Side-chain edits in a nanobody against a bacterial acylphosphatase

The surface this nanobody covers is one face of a helix and the strand beside it, a mix of hydrophobic and polar side chains. The target is an acylphosphatase from a Cloacimonadota bacterium, and the sequence may be just one domain of the protein.

Target sequence: MAVWELTVTGRVQGVGFRWFVKRLALGMEVTGWVRNMPDSSVLVLAQAQEDVLNVFVSLMRLGNSRASVAKIDISPLDDSKDYYDFEIRK

Starting nanobody: QVQLVESGGGLVQAGGSLRLSCAASGFTINGSMLAWYRQAPGKEREWVAAIITALRLIKYADSVKGRFTISRDNAKNTVYLQMNSLKPEDTAVYYCYVLKGREYWGQGTQVTVSA

Backbone model:
Amino acid sequence: MAVWELTVTGRVQGVGFRWFVKRLALGMEVTGWVRNMPDSSVLVLAQAQEDVLNVFVSLMRLGNSRASVAKIDISPLDDSKDYYDFEIRK
Amino acid sequence: QVQLVESGGGLVQAGGSLRLSCAASGFTINGSMLAWYRQAPGKEREWVAAIITALRLIKYADSVKGRFTISRDNAKNTVYLQMNSLKPEDTAVYYCYVLKGREYWGQGTQVTVSA
Repeated sequence: MAVWELTVTGRVQGVGFRWFVKRLALGMEVTGWVRNMPDSSVLVLAQAQEDVLNVFVSLMRLGNSRASVAKIDISPLDDSKDYYDFEIRK
Repeated sequence: QVQLVESGGGLVQAGGSLRLSCAASGFTINGSMLAWYRQAPGKEREWVAAIITALRLIKYADSVKGRFTISRDNAKNTVYLQMNSLKPEDTAVYYCYVLKGREYWGQGTQVTVSA
């Protein structure tokens, strides 16, 4: 199991991106959360096996029909806490 | 470490075809999602096609569906993009992409489609 903090930049707010990320995460059994940031980026915390996270992030980068992902910065975190669902945070 | 090398670009007339190759090293393409992106002058880099080899999942951008085909050869550790019915708007630098703990890009191969 790994936990990654993902900073997603591009045209990713106001386009249904957080709901797209949640739907993708639930379909892949990825746990964590997603939120909009004040700087127009989207922050995602994702927990799963590392090979699952690689695919999850790759699919997230493709985006939905309205979003345009420019960059994803990945910061591995200490895997000391378990997440049991995937939620949209305010 | 992880490297991606694109080849097969060139100059072609509209309606023509090209086949791009992305040779991967430092990892096996089986189990990874590889994608092609392109960037035209003055435009943002945009997604074109993706293949998740282990899941047999293939996706295309709407602008290339029915004209482009992504495929792989695991023995050569290479992903291909067959581009048919090329249009001038397909002119761009084409980049191969993989995510393995971070984002990796190739150096790109130029495709130029003349009217």

Numbering runs sequentially along each chain and follows no antibody scheme. The structures are computed, and every effect on binding described here comes from a calculation, with no experiment behind it.

At the start, the binder's Met33, Trp47, Ile52 and Lys59 cover a stretch of the target's helix made of Ser58, Leu59 and Leu62. Binder residues Tyr97, Glu103 and Trp105 surround target Arg61, while CDR3 also reaches target Asn54, Val57, Trp4 and the strand residues Ile72 and Ile74. Each round makes an edit to the binder and compares the result with the baseline, meaning the best design so far.

Round 1 is p.Leu99Ile in CDR3, where the leucine lies against the target's Trp4, Asn54, Val57 and Ile74. The variant ranks lower and is dropped. Isoleucine keeps Asn54 and Val57 but misses Trp4 and Ile74, and binder Met33 loses target Leu59. Isoleucine branches right next to the backbone, which probably makes it a poorer fit despite having the same volume.

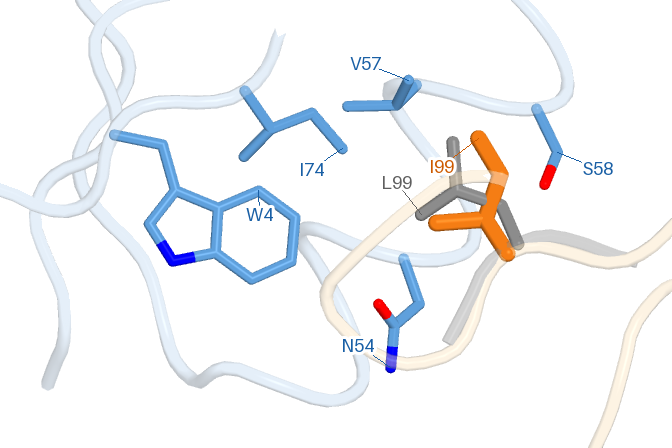
The p.Leu99Ile edit near Trp4, Asn54, Val57 and Ile74, with the old side chain gray, the new one orange and target residues blue. Here and below, any dashes link polar atoms that lie close in one sampled model; the discussion ignores those that don't recur across predictions.

Round 2 tries p.Ala54Leu in CDR2, at an alanine with no lasting contact with the target. The edit is expected to enhance affinity, and it joins the baseline. The leucine reaches target Val55, and the binder's framework Tyr37 comes into contact with target Arg61. The longer side chain likely covers hydrophobic helix surface that alanine cannot reach.

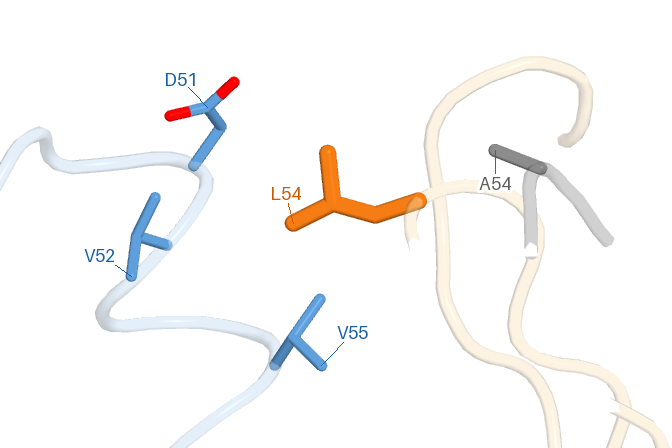
The p.Ala54Leu edit with target Asp51, Val52 and Val55.

In round 3, p.Leu99Asp puts a charge in place of the leucine that touches target Trp4, Asn54, Val57 and Ile74. This design ranks far lower and is discarded. No reliable complex emerges, so there are no new contacts to read. Stripping water from a carboxylate to set it among mostly nonpolar groups is presumably too costly.

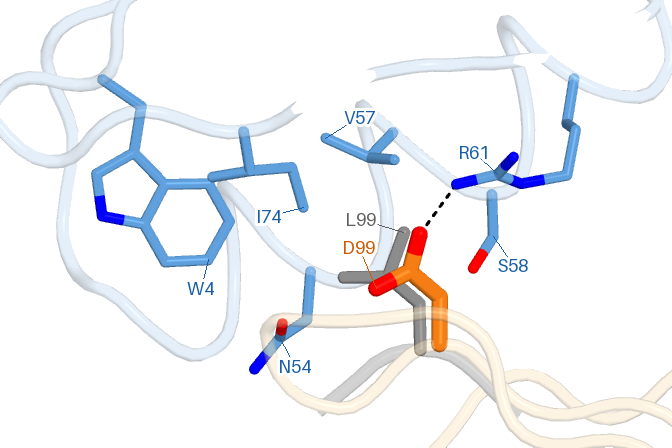
The p.Leu99Asp edit amid target Trp4, Asn54, Val57, Arg61 and Ile74.

Round 4 makes p.Gly101Ser in CDR3, where the glycine forms a backbone hydrogen bond with target Asn54. The variant is predicted to bind more weakly, so glycine stays. Serine preserves that bond, touches target Trp4 and hydrogen bonds to target Glu50, though binder Tyr37 loses Arg61. The added contacts do not explain the decline; perhaps the loop needs glycine's backbone freedom.

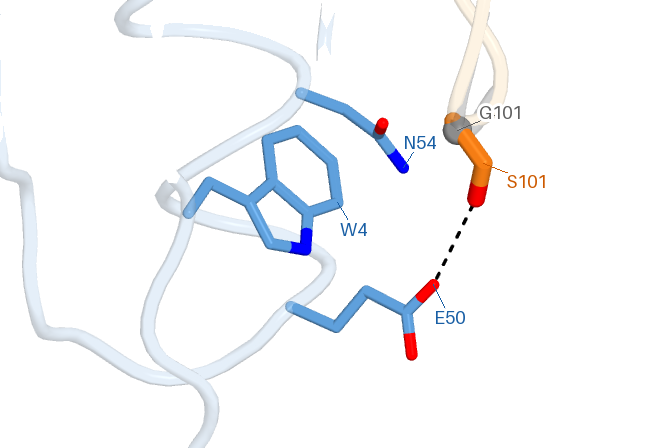
The p.Gly101Ser edit beside target Trp4, Glu50 and Asn54.

Round 5, p.Tyr97Pro, replaces a tyrosine at the base of CDR3 that rests against target Arg61. A large loss of affinity is predicted, and the baseline stands. The binder's position on the target becomes uncertain. Proline removes the ring beside the arginine and also a backbone NH, so both the interface and the local fold may suffer.

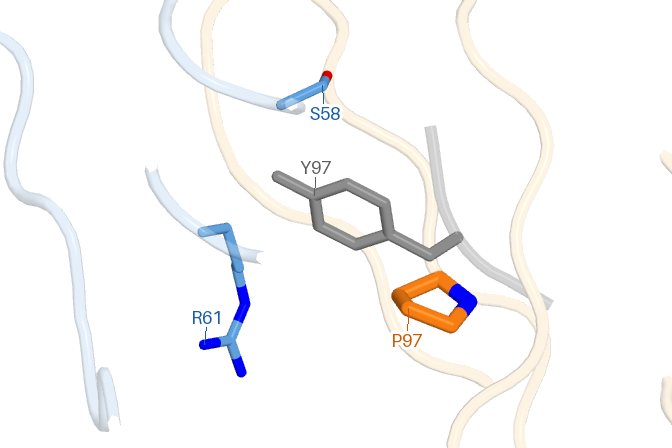
The p.Tyr97Pro edit with target Ser58 and Arg61.

Round 6 tests p.Leu99Met, again at the leucine touching target Trp4, Asn54, Val57 and Ile74. The ranking is essentially unchanged, and leucine is retained. Methionine meets the same residues, while binder Tyr97 picks up target Ser58. Like leucine, it is hydrophobic and unbranched at its first side-chain carbon, which may be why it can stand in.

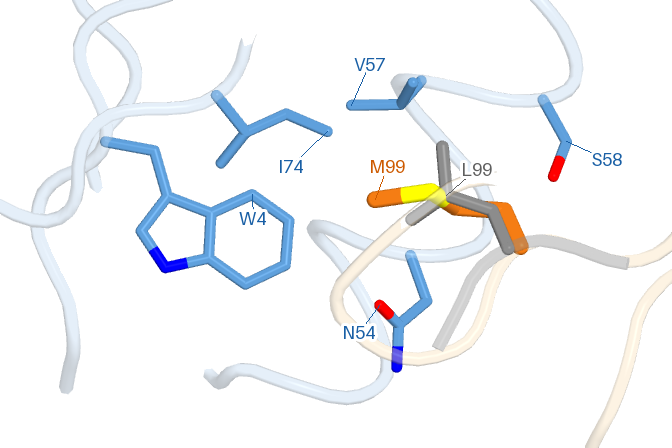
The p.Leu99Met edit among target Trp4, Asn54, Val57 and Ile74.

Round 7 is p.Glu103Met in CDR3. The glutamate lies along target Arg61, forms a salt bridge with it and hydrogen bonds to the backbone of target Ile72. The edit is expected to hurt badly and is not kept. The modelling yields no dependable binding arrangement. Methionine has similar length but no carboxylate, so the likely cost is the polar link to both helix and strand.

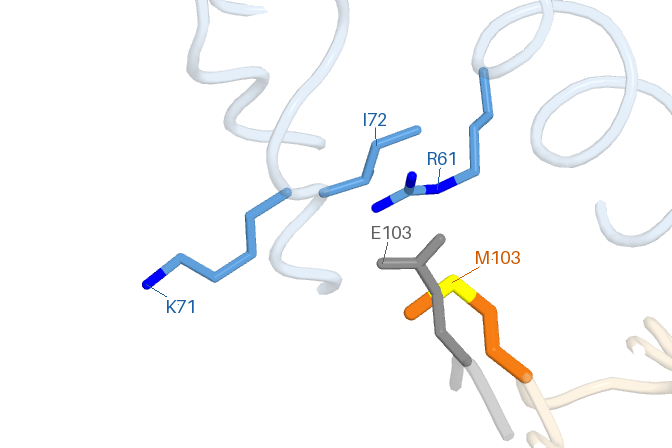
The p.Glu103Met variant laid onto the earlier design's pose, with target Arg61, Lys71 and Ile72.

With p.Tyr97Asp, round 8 swaps the ring next to target Arg61 for an acid. The variant ranks much lower, leaving the baseline as it is. It cannot be placed on the target with confidence. Opposite charges might seem a natural match, but aspartate is short and Arg61 already pairs with binder Glu103, so the charge probably cannot make up for the missing ring.

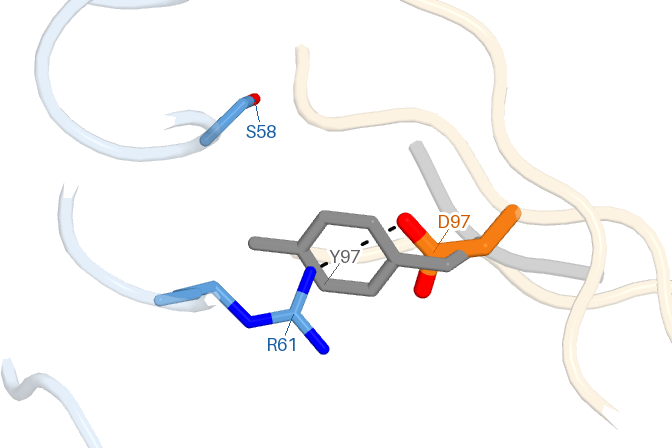
The p.Tyr97Asp edit near target Ser58 and Arg61.

Round 9, p.Tyr97Gly, removes that side chain from beside target Arg61 altogether. Predicted binding is far weaker, and the edit is rejected. Again no clear complex forms in the model. Glycine brings neither proline's rigidity nor aspartate's charge, which points to the loss of tyrosine itself as the shared problem.

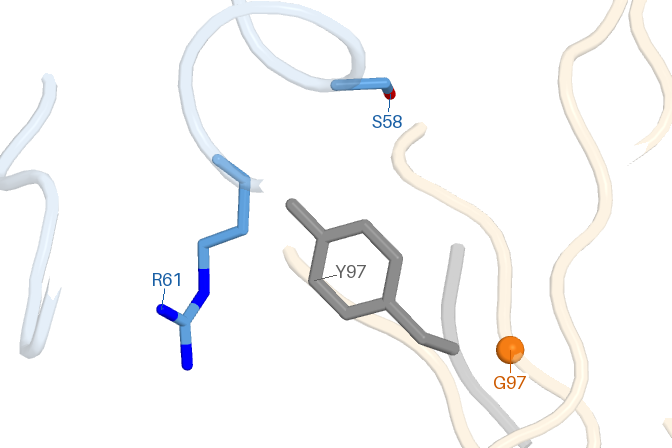
The p.Tyr97Gly edit alongside target Ser58 and Arg61.

Round 10 moves to CDR1 with p.Ser32Ala, at a serine that makes no consistent target contact. This design ranks higher and becomes the baseline. The alanine has no steady contact either, but the interface shifts. Binder Met33 trades target Leu59 for Arg61, binder Tyr37 hydrogen bonds to Arg61, and framework Glu44 forms a salt bridge with target Arg11. Meanwhile binder Leu99 lets go of target Trp4 and Asn54. The benefit looks indirect, perhaps through a change in how the loop seats the binder.

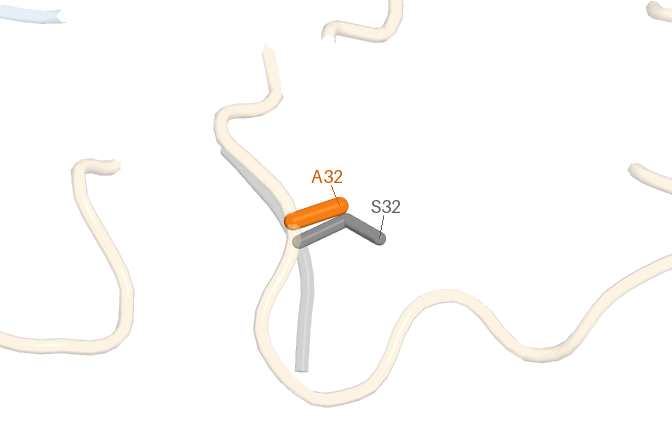
The p.Ser32Ala edit, with the old binder laid onto the new pose and no target residue close enough to draw.

Round 11 makes p.Thr28Ile, at another CDR1 residue that does not engage the target. No real change in affinity is expected, so threonine remains. Isoleucine also finds no partner, and added hydrophobic surface presumably earns nothing without something to cover.

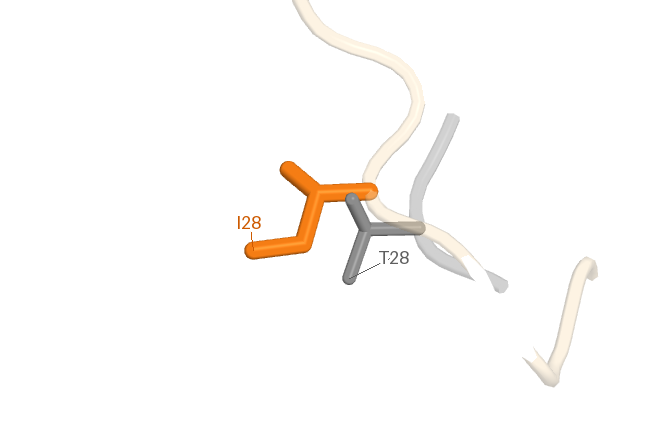
The p.Thr28Ile edit, with no target residue near enough to be shown.

Round 12 applies p.Leu99Ile to the current baseline, where the leucine's steady partner is target Val57. The variant is predicted to bind much more weakly and is set aside. Isoleucine touches target Val57 and Ser58, binder Ile52 gains target Val55, and binder Gly101 regains its bond to target Asn54. However, binder Met33 leaves Arg61, and hydrogen bonds vanish between binder Tyr97 and Arg61 and between binder Trp47 and the target's Leu62 backbone. The altered shape seems to unsettle contacts farther along the helix.

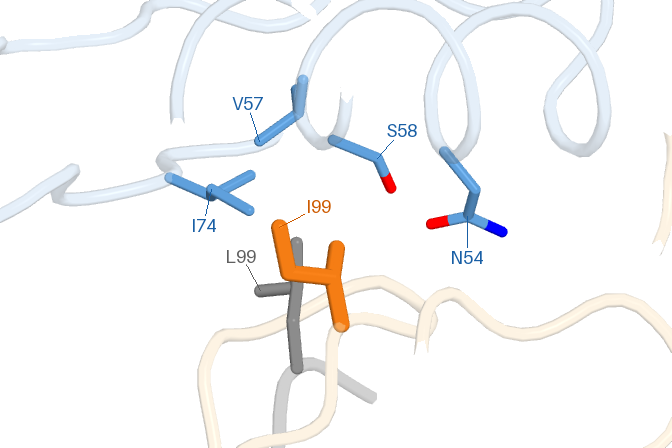
The p.Leu99Ile edit with target Asn54, Val57, Ser58 and Ile74.

Round 13 is p.Tyr97Trp. In this baseline the tyrosine both leans on target Arg61 and hydrogen bonds to it. The edit is expected to reduce affinity sharply and is left out. The prediction no longer settles on a trustworthy complex. Being aromatic is apparently not enough: tryptophan lacks the hydroxyl and may be too bulky for the space.

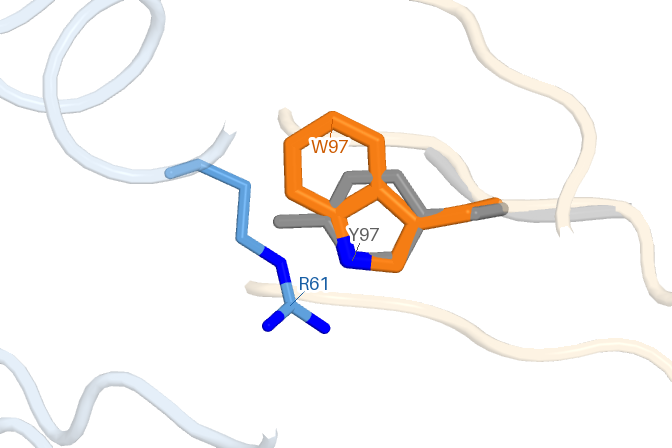
The p.Tyr97Trp variant laid onto the earlier design's pose, next to target Arg61.

In round 14, p.Ile52Ser shortens a CDR2 residue that sits against target Ser58 and Leu59. The design ranks far below the baseline, so isoleucine stays. Serine only grazes target Val55. Binder Met33 moves from Arg61 to target Val55 and Leu59, and binder Leu99 regains target Trp4, but binder Tyr37 and Tyr97 lose their hydrogen bonds to Arg61. Isoleucine's bulk probably both covers the helix and holds the binder in register.

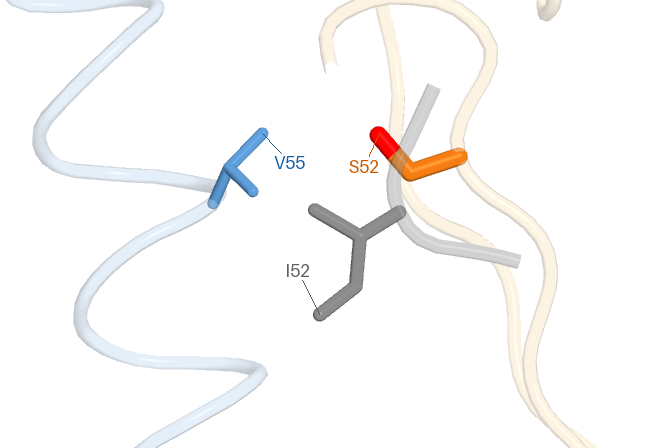
The p.Ile52Ser edit near target Val55, with the old binder laid onto the new pose.

Round 15 tries p.Tyr97Asn, at the tyrosine that touches and hydrogen bonds to target Arg61. Much weaker binding is predicted, and the baseline is unchanged. There is no credible docked structure to inspect. Asparagine can form hydrogen bonds, but likely lacks the reach and broad face that tyrosine offers the arginine.

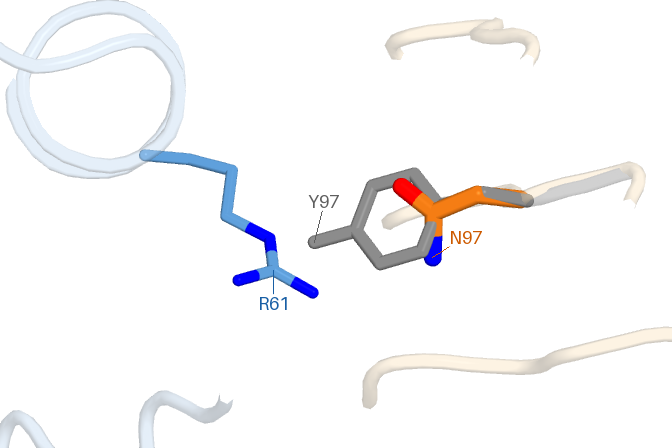
The p.Tyr97Asn variant laid onto the earlier design's pose, with target Arg61.

Round 16 is p.Gly31Ser, at a CDR1 glycine with no stable target contact. The edit is expected to help and is carried forward. Serine makes no steady contact itself, yet binder Ala32 now touches target Asn54, and binder Leu54 reaches target Asp51. Serine restricts the backbone more than glycine does and may steady the loop in a useful shape.

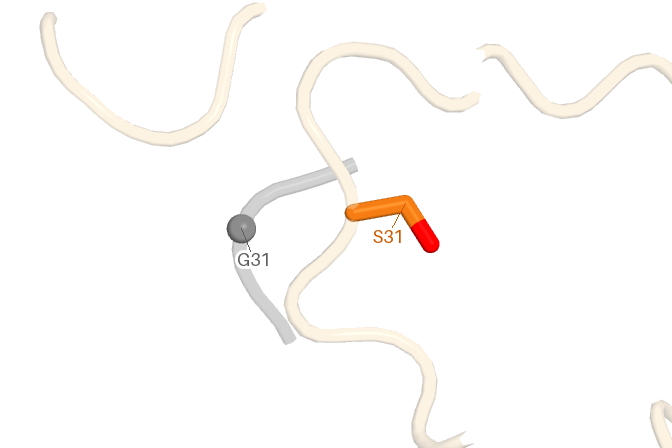
The p.Gly31Ser edit, with no target residue within drawing range.

Round 17 repeats p.Tyr97Asn on the new baseline, where the tyrosine contacts target Arg61 without a steady hydrogen bond. It ranks far lower and is not adopted. The complex is once more too uncertain to interpret. Since tyrosine matters here even without that bond, the fit of its ring is probably much of its value.

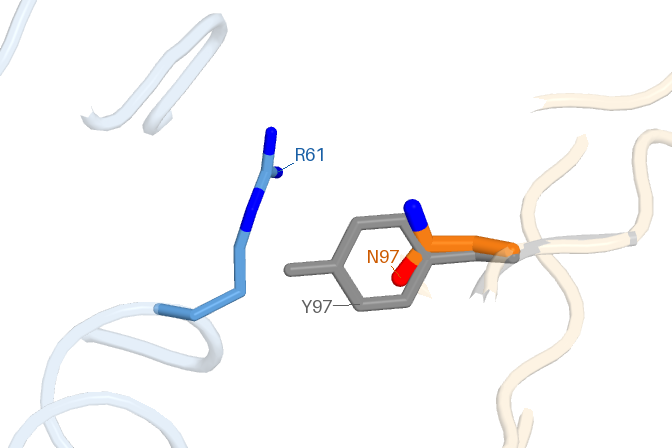
The p.Tyr97Asn variant laid onto the earlier design's pose, beside target Arg61.

Round 18 returns to p.Leu99Ile, with the leucine now against target Val57 and Ser58. A steep drop in affinity is predicted, and leucine is kept. Isoleucine holds Val57 and exchanges Ser58 for Ile74, while binder Tyr37 loses its hydrogen bond to Arg61 and binder Ile52 loses Ser58. As before, branching near the backbone appears to disturb the wider fit.

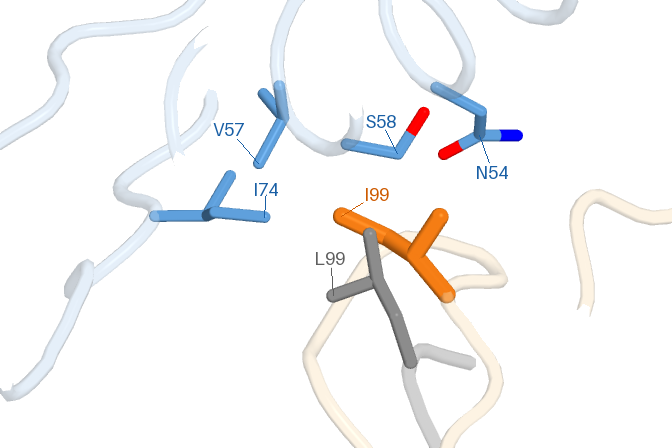
The p.Leu99Ile edit among target Asn54, Val57, Ser58 and Ile74.

The best design overall carries p.Gly31Ser, p.Ser32Ala and p.Ala54Leu. It ranks far higher than the starting nanobody, and its interface is predicted with confidence.

Final sequence: QVQLVESGGGLVQAGGSLRLSCAASGFTINSAMLAWYRQAPGKEREWVAAIITLLRLIKYADSVKGRFTISRDNAKNTVYLQMNSLKPEDTAVYYCYVLKGREYWGQGTQVTVSA

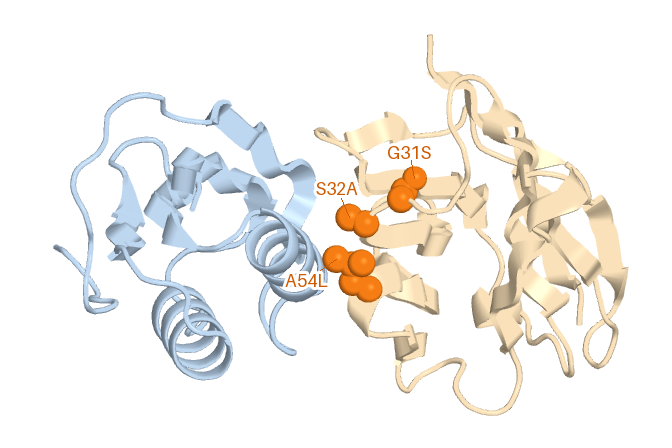
The whole final complex, with the target pale blue, the binder pale orange and side chains that differ from the start as orange spheres.

What the predictions favor, above all, is a close-fitting enclosure for target Arg61. Binder Glu103 supplies the opposite charge and ties into the target's Ile72 backbone, while Tyr97 lies against the arginine together with Met33, Tyr37 and Trp105. Keep the acid at 103 and tyrosine specifically at 97, where smaller, charged and larger replacements all rank far lower.

Along the helix, the predictions favor hydrophobic side chains of suitable shape: Ile52 over target Ser58 and Leu59, Leu54 against target Val55 and Asp51, and leucine at 99 against target Val57, with methionine comparable in the one baseline where it is tried. The binder's Trp47, Ala50 and Lys59 around target Leu62, and its Glu44 paired with target Arg11, also contribute contacts, though no round edits them.

In the loops, the predictions prefer Ser31 and Ala32, apparently for indirect reasons, and glycine over serine at 101. Avoid isoleucine or aspartate at binder position 99 and a small polar residue at 52, and be wary of edits that add local contacts while loosening the hold on target Arg61.